Q: An alanine at the tip of a target helix, with the binder's CDR3 gathered around it, marks this site. The target is small ribosomal subunit protein bS20 from an unclassified Candidatus Dependentiae, and the binder is a nanobody.

Target sequence: MANTKSAKKNIRKSEQRRLVNASRRTAVKTSIKKVNVALEAGATKEVAEQLLRTVSAELGRAKSKGTIHRNAAARRMSRLAKKVAGAYATK

Starting nanobody: QVQLVESGGGLVQPGGSLRLSCAASRSISSFLAMGWYRQAPGKERESVASHFDDDLIGYADSVKGRFTISRDNAKNTVYLQMNSLKPEDTAVYYCTTIDRRTLTVSWGQGTQVTVSS

The predicted pose of the binder on its target:
């Protein structure tokens, strides 16, 4: 019986943590999608690079909060940066 | 989806000016971004100007100081003011938008700009 009150508190804390982590993953996903749609829409290099900096910030937050492993964050950032660079390379 | 209608293109002498308009079928507050790109015959498309919601504005280096993107929310219209036009600016100019909620890209039909003596 004493553990029932503690168990309810732990369930509520676990649920809150799950909701916050989902929000962080969504913010990362959205920031990456903004870069991709900007490239599709023909955005200027300056705009695409600023959006890329936003992705870097979101990935950094997700990494520091444990939502994404550091290696996954680095790989996503590197891949997206190469895509942006390639989109504006002189031919 | 959303309809975009470009207008204001035409034939102009070098050094002249044109203002392109892009009228949207919905409130421009519903767009995350609005912008212009151009394509000359036989060339790949080139980004010209972009305006993202948070007042993030960018221009291609080739048009900086000559072109200005702006918006009129009351008319649901985005503009491209083109000054000091050069023959190299000759192209079909396209308006683009990105929906704020769905992130769907929409493109207009294009308007021809010809800069020639």
């Amino acid at each position: 019986m004493a553990n029932t009150k503690s168990a309810k508190k732990n369930i509520r804390k676990s649920e809150q943590r799950r909701l916050v982590n989902a929000s962080r993953r969504t913010a990362v996903k959205t920031s990456i999608k903004k870069v991709n749609v900007a490239l599709e829409a023909g955005a200027t290099k300056e705009v695409a690079e600023q959006l890329l900096r936003t992705v870097s910030a979101e990935l950094g937050r997700a990494k520091s909060k444990g939502t994404i492993h550091r290696n996954a964050a680095a790989r996503r950032m590197s891949r997206l940066a190469k895509k942006v660079a390639g989109a504006y390379a002189t031919k | 989806q959303v309809q975009l209608v470009e207008s204001g293109g035409g034939l102009v002498q070098p050094g002249g000016s044109l203002r392109l308009s892009c009228a949207a079928s919905r409130s421009i507050s519903s767009f995350l971004a609005m912008g212009w790109y151009r394509q000359a015959p036989g060339k790949e498309r080139e980004s010209v100007a972009s305006h993202f919601d948070d007042d993030l504005i960018g221009y291609a280096d080739s048009v900086k100081g000559r072109f200005t993107i702006s918006r009129d929310n009351a008319k649901n219209t985005v503009y491209l003011q083109m000054n000091s036009l050069k023959p190299e600016d000759t192209a079909v100019y396209y308006c683009t938008t990105i929906d704020r909620r769905t992130l769907t890209v929409s493109w207009g039909q294009g308007t021809q700009v010809t800069v020639s003596s």

How do the two meet?

A: That alanine is target Ala41, with each chain numbered sequentially and no antibody scheme applied. The nanobody's CDR3 lies along the helix ending there, CDR2 covers the next helix around target Val47, and framework residues hydrogen-bond to the turn between them. All structures and effects here are computed, and none has been confirmed by experiment. Each mutant is built on and compared with the template, meaning the best design so far.

Q: What does Gly58→Asp/Tyr59→Lys do in CDR2?

A: Predicted affinity is far lower. In the template, Gly58 just grazes target Thr44, Glu46 and Val47, while the backbone of Tyr59 hydrogen-bonds to Glu46. The mutant has no reliable placement on the target. An aspartate could be repelled by Glu46, but its effect cannot be separated from the lysine's.

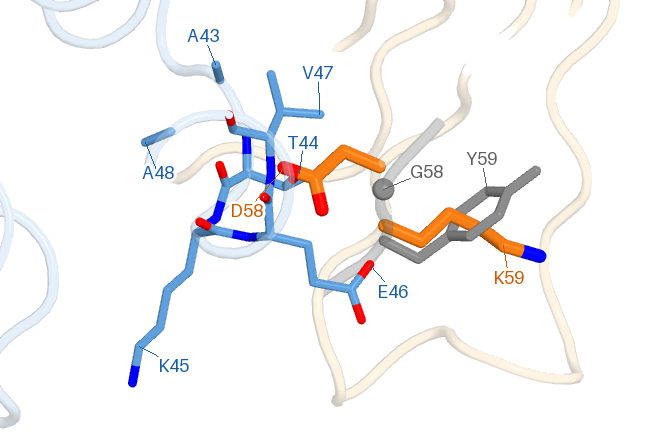
Gly58→Asp/Tyr59→Lys is laid onto the template's pose near target Thr44, Glu46 and Val47, with old side chains gray, new ones orange and target residues blue. Dashes in these pictures mark polar contacts in a single prediction; some don't hold up in repeat predictions, and the text doesn't count them.

Q: And Leu32→Gly/Gly58→Tyr, spanning CDR1 and CDR2?

A: This mutant is predicted to bind far worse. Binder Leu32 rests against target Lys34, and glycine has no side chain to take its place. Tyrosine, meanwhile, may crowd the spot Gly58 occupies. Either could matter, and the new contacts are too uncertain to describe.

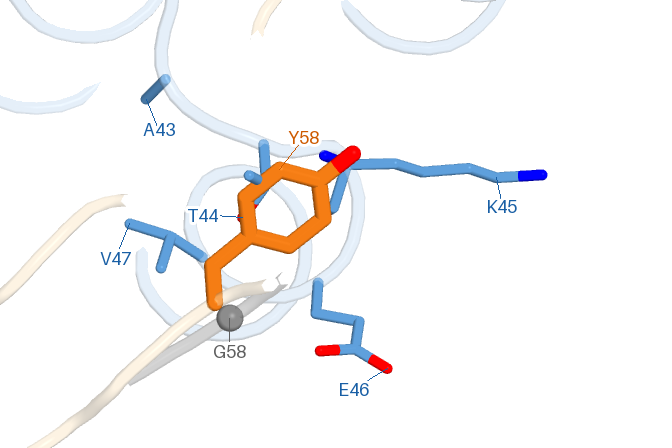
Gly58→Tyr is overlaid on the template's pose beside target Thr44, Glu46 and Val47.

Q: How does Leu56→Glu/Tyr59→Val fare in CDR2?

A: The predicted effect is strongly negative, and no dependable complex emerges. Binder Leu56 normally lies against target Val47 and Gln50, so glutamate would bring a charge to a partly nonpolar patch. The aromatic ring at binder position 59 disappears too, leaving the cause open.

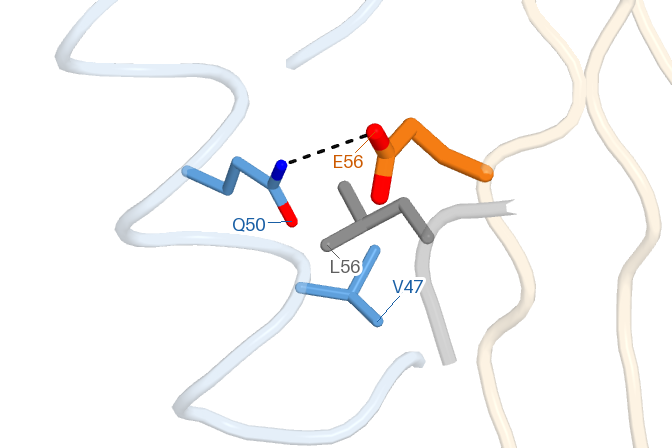
Leu56→Glu is shown with target Val47 and Gln50.

Q: What about Gly58→His/Leu103→Asn, which reaches into CDR3?

A: It is predicted to impair binding severely, leaving the nanobody's position unresolved. Binder Leu103 leans on target Lys33, whose long hydrocarbon stem may suit leucine better than a polar asparagine. Histidine also adds bulk where Gly58 skims the target, though neither substitution is isolated.

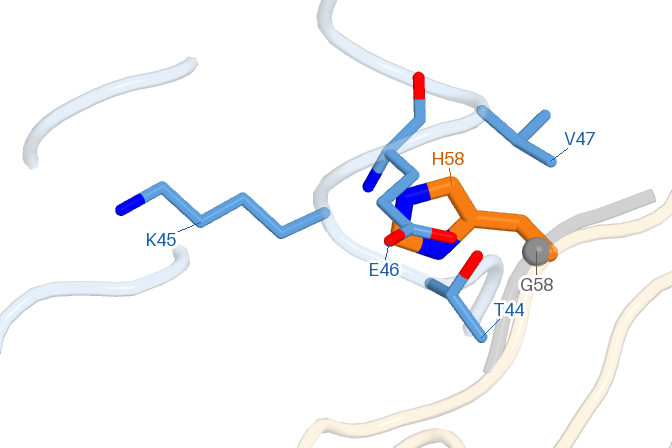
Gly58→His is placed on the template's pose next to target Thr44, Glu46 and Val47.

Q: What happens with Tyr59→Glu alone?

A: Predicted affinity is much lower, with no trustworthy bound arrangement. The template's hydrogen bond to target Glu46 uses the backbone of Tyr59, so glutamate could in principle keep it. Repulsion between the acids is possible, but so is a need for the tyrosine ring itself.

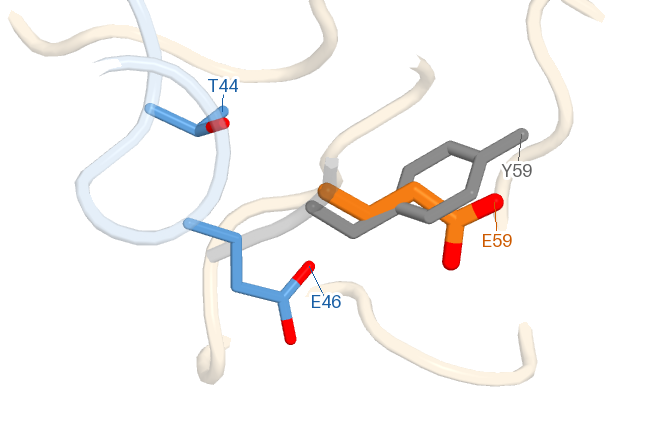
Tyr59→Glu appears alongside target Thr44 and Glu46.

Q: In CDR3, what comes of Ile98→Phe/Val105→Ile?

A: The pair is predicted to bind much worse. Binder Ile98 sits against target Val37 and Ala41, and binder Val105 against Glu40 and Ala41. Both substitutions add volume, which might overfill a close fit against the helix, but the mutant yields no credible geometry to show whether either does.

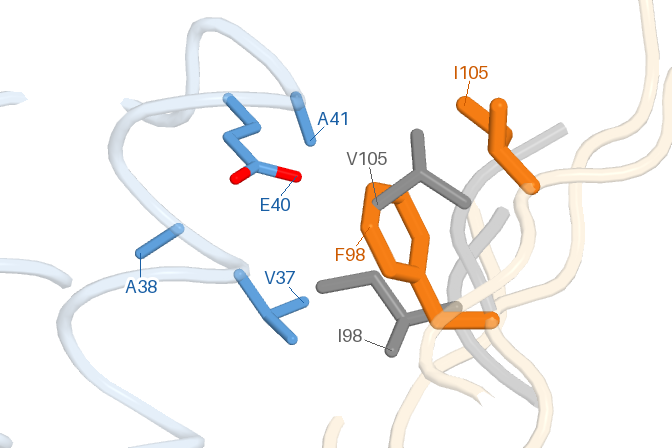
Ile98→Phe/Val105→Ile is drawn with target Val37, Ala38, Glu40 and Ala41.

Q: Back in CDR2, what does Leu56→Trp/Tyr59→Arg give?

A: It gives a large negative predicted effect. Tryptophan may be too big for leucine's place on target Val47 and Gln50. Arginine might be expected to pair with target Glu46, yet the mutant has no settled position in which to see such a bridge.

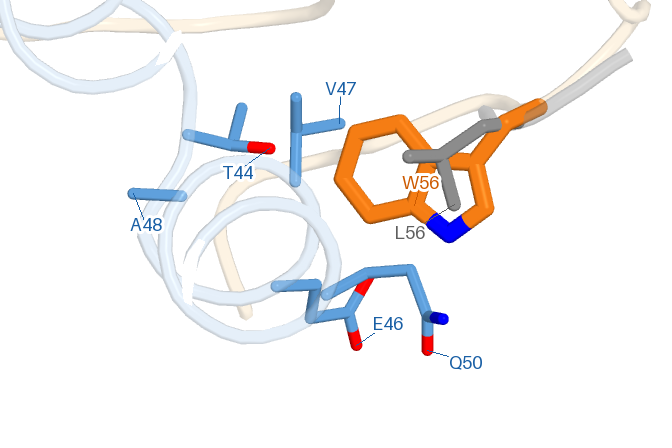
Leu56→Trp is superimposed on the template's pose near target Glu46, Val47 and Gln50.

Q: And Tyr59→Leu by itself?

A: This is also predicted to impair binding greatly, and the docking is uncertain. Leucine is neutral, so charge repulsion cannot be the common explanation at this position. Tyrosine may support the local shape that presents its backbone to target Glu46, although the contacts alone do not explain the sensitivity.

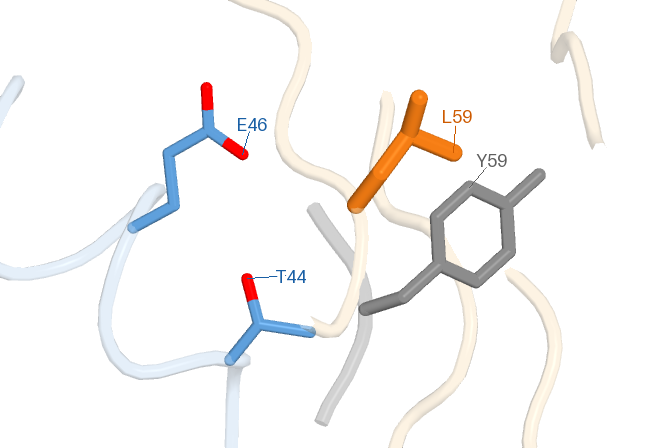
Tyr59→Leu is shown beside target Thr44 and Glu46.

Q: What does Thr96→Leu do at the base of CDR3?

A: Predicted affinity is lower. Threonine both touches target Ala41 and hydrogen-bonds to its backbone, whereas leucine has no hydroxyl and hardly meets it. Nearby, binder Tyr37 gains a bond to the Ala41 backbone, and binder Ser47 shifts a bond from target Ala43 to Thr44. Binder Ser50 and Val105 lose their packing on Ala43 and Glu40, respectively. A small polar residue seems better suited to this helix end.

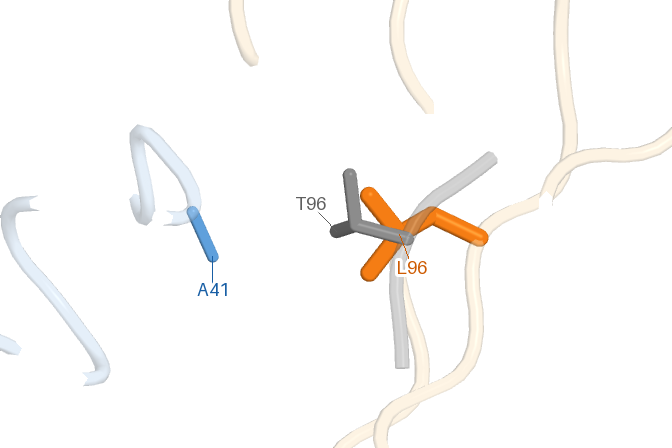
Thr96→Leu is shown with target Ala41.

Q: How about Ser50→Asp in CDR2?

A: Predicted binding is essentially unchanged, so the template keeps serine. Aspartate preserves the packing on target Ala43 and Val47 and the bond to the Thr44 backbone, and adds packing and hydrogen bonding with Thr44. Binder Tyr37 also gains bonds to the target backbone. However, binder Ser47 loses its bonds to the turn and Leu56 leaves target Val47, so gains and losses plausibly cancel.

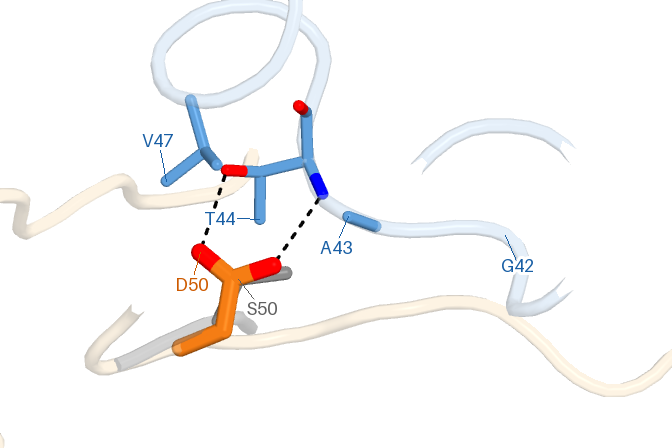
Ser50→Asp appears with target Gly42, Ala43, Thr44 and Val47.

Q: What is the effect of Leu103→Phe in CDR3?

A: It is predicted to improve binding, and this mutant becomes the template. Where leucine reaches only target Lys33, phenylalanine spreads across Lys33, Lys34 and Val37. The broad ring probably covers the lysine stems and the valine well enough to outweigh the lost hydrogen bond from binder Thr96 to target Ala41.

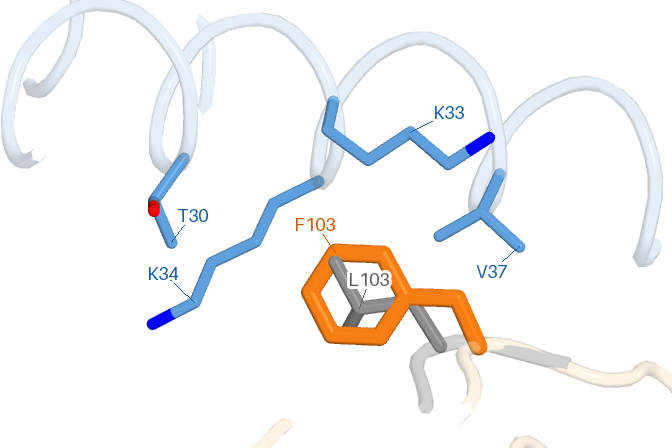
Leu103→Phe is drawn with target Thr30, Lys33, Lys34 and Val37.

Q: On that template, what does Phe52→Val do in CDR2?

A: The mutant is predicted to bind far worse. Binder Phe52 spans both target helices, touching Lys34, Ala38, Val47 and Leu51. Valine is hydrophobic too, but probably too short to bridge them, and no convincing interface remains.

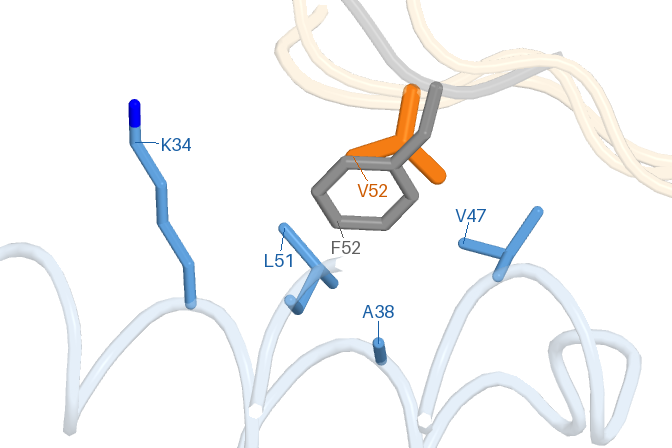
Phe52→Val is shown among target Lys34, Ala38, Val47 and Leu51.

Q: And Leu32→Gly/Phe52→Pro?

A: Predicted affinity is again far lower, without a reliable placement. The pair removes both the leucine on target Lys34 and the ring between the helices. Glycine and proline could also reshape their loops, so lost packing is only one possible cause.

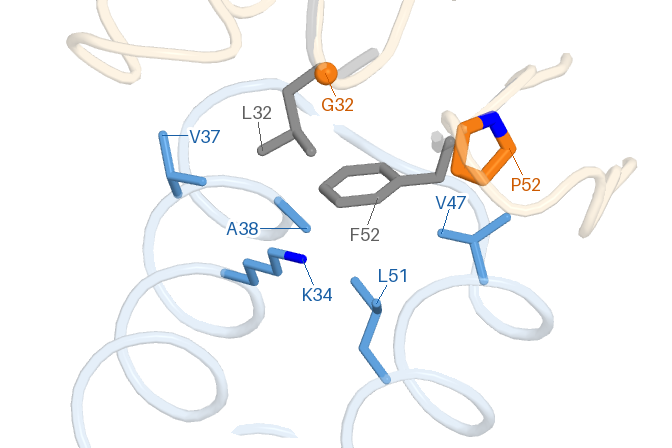
Leu32→Gly/Phe52→Pro is laid onto the template's pose by target Lys34, Ala38, Val47 and Leu51.

Q: What follows from Ile98→Pro in CDR3?

A: The predicted effect is strongly negative. Proline still touches target Val37 and Ala41, as isoleucine does, while binder Phe103 loses target Lys34. That modest difference hardly explains so large a drop. Proline's constrained backbone and missing amide hydrogen may disturb CDR3.

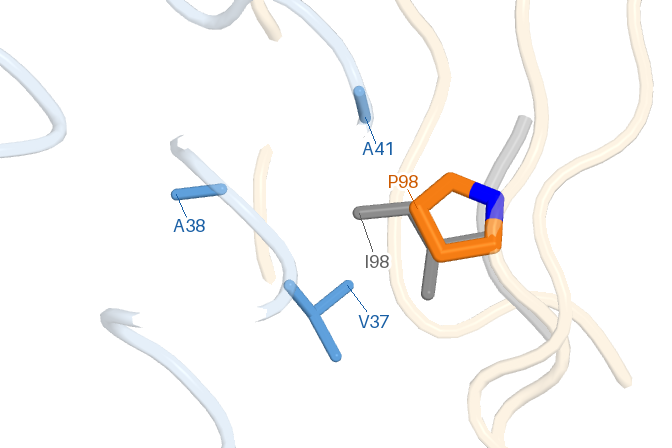
Ile98→Pro appears beside target Val37, Ala38 and Ala41.

Q: How does Asp53→Gly/Val105→Ile, in CDR2 and CDR3, turn out?

A: Predicted affinity is higher, and both substitutions enter the template. Binder Asp53 forms a salt bridge with target Lys34, whereas glycine makes no lasting contact. Ile105 keeps valine's packing on target Glu40 and Ala41 and extends to Val37. The added nonpolar contact may help, or glycine may relax CDR2, and the credit cannot be divided. Ile105 is evidently acceptable here, which casts suspicion on Phe98 in the earlier pair.

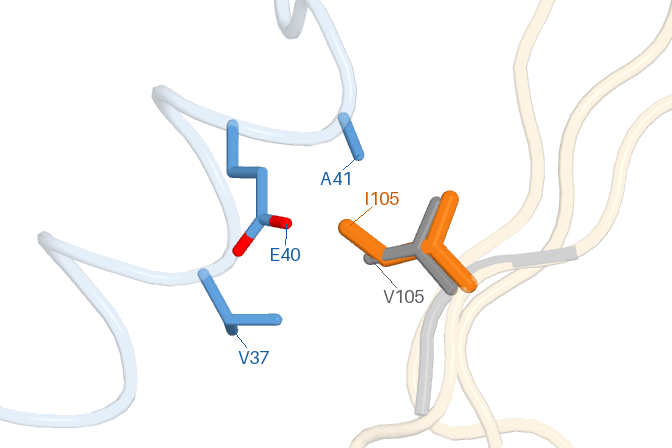
Val105→Ile is shown with target Val37, Glu40 and Ala41.

Q: What about Ala33→Tyr/Phe52→Tyr, in CDR1 and CDR2?

A: This mutant is predicted to bind better and becomes the template. Binder Ala33 has no consistent contact, but Tyr33 reaches target Ala41 and Ala43, whose small side chains likely leave room for a ring. Tyr52 keeps target Val47 and Leu51 while giving up Lys34 and Ala38. Binder Thr96 regains its hydrogen bond and packing with Ala41, and binder Arg45 adds a bond to the backbone of target Leu39. Some packing by binder Ser50, Leu56 and Phe103 is lost. Fuller coverage of the helix tip may explain the gain, though neither tyrosine is assessed alone.

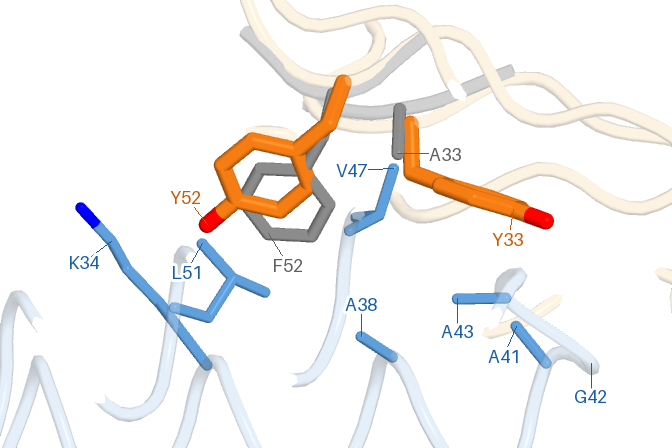
Ala33→Tyr/Phe52→Tyr is drawn with target Lys34, Ala38, Ala41, Ala43, Val47 and Leu51.

Q: Which design is best overall?

A: It is the one carrying Ala33→Tyr/Phe52→Tyr/Asp53→Gly/Leu103→Phe/Val105→Ile. Its predicted affinity is far higher than the starting nanobody's, and its interface is modelled with confidence.

Final sequence: QVQLVESGGGLVQPGGSLRLSCAASRSISSFLYMGWYRQAPGKERESVASHYGDDLIGYADSVKGRFTISRDNAKNTVYLQMNSLKPEDTAVYYCTTIDRRTFTISWGQGTQVTVSS

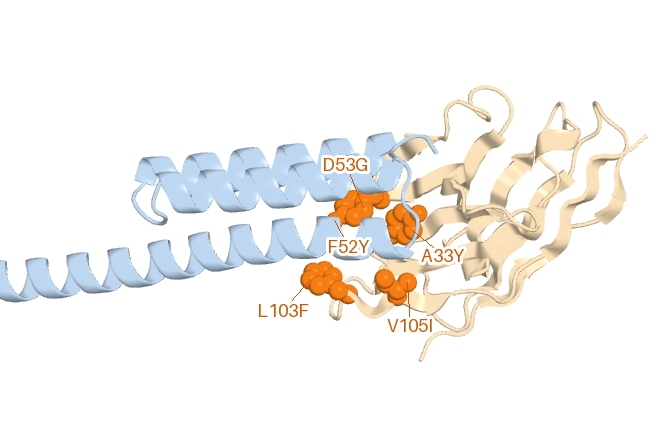
The whole final complex shows the target in pale blue and the binder in pale orange, with side chains that differ from the start as orange spheres.

Q: So what does this target want from a binder?

A: The predictions favor nonpolar coverage of the two helices, with hydrogen bonds to the backbone around their turn. On the binder, that means an aromatic ring at 52 over target Val47 and Leu51, phenylalanine at 103 against target Lys33 and Lys34, and isoleucine at 98 on target Val37 and Ala41. Binder Tyr33 and Ile105 complete the packing around Ala41, although they, like Gly53, are favored only as members of pairs. Binder Thr96, Arg45, Ser47 and Ser50 supply the hydrogen bonds, with aspartate tolerated at 50, while framework Glu44 and Lys64 form salt bridges with target Lys91 and Glu46.

The predictions disfavor replacing binder Tyr59, shrinking the side chain at 52, and putting proline at 98 or leucine at 96. Keeping Leu32, Leu56 and Gly58 is also the cautious choice, though the evidence there comes only from double mutants.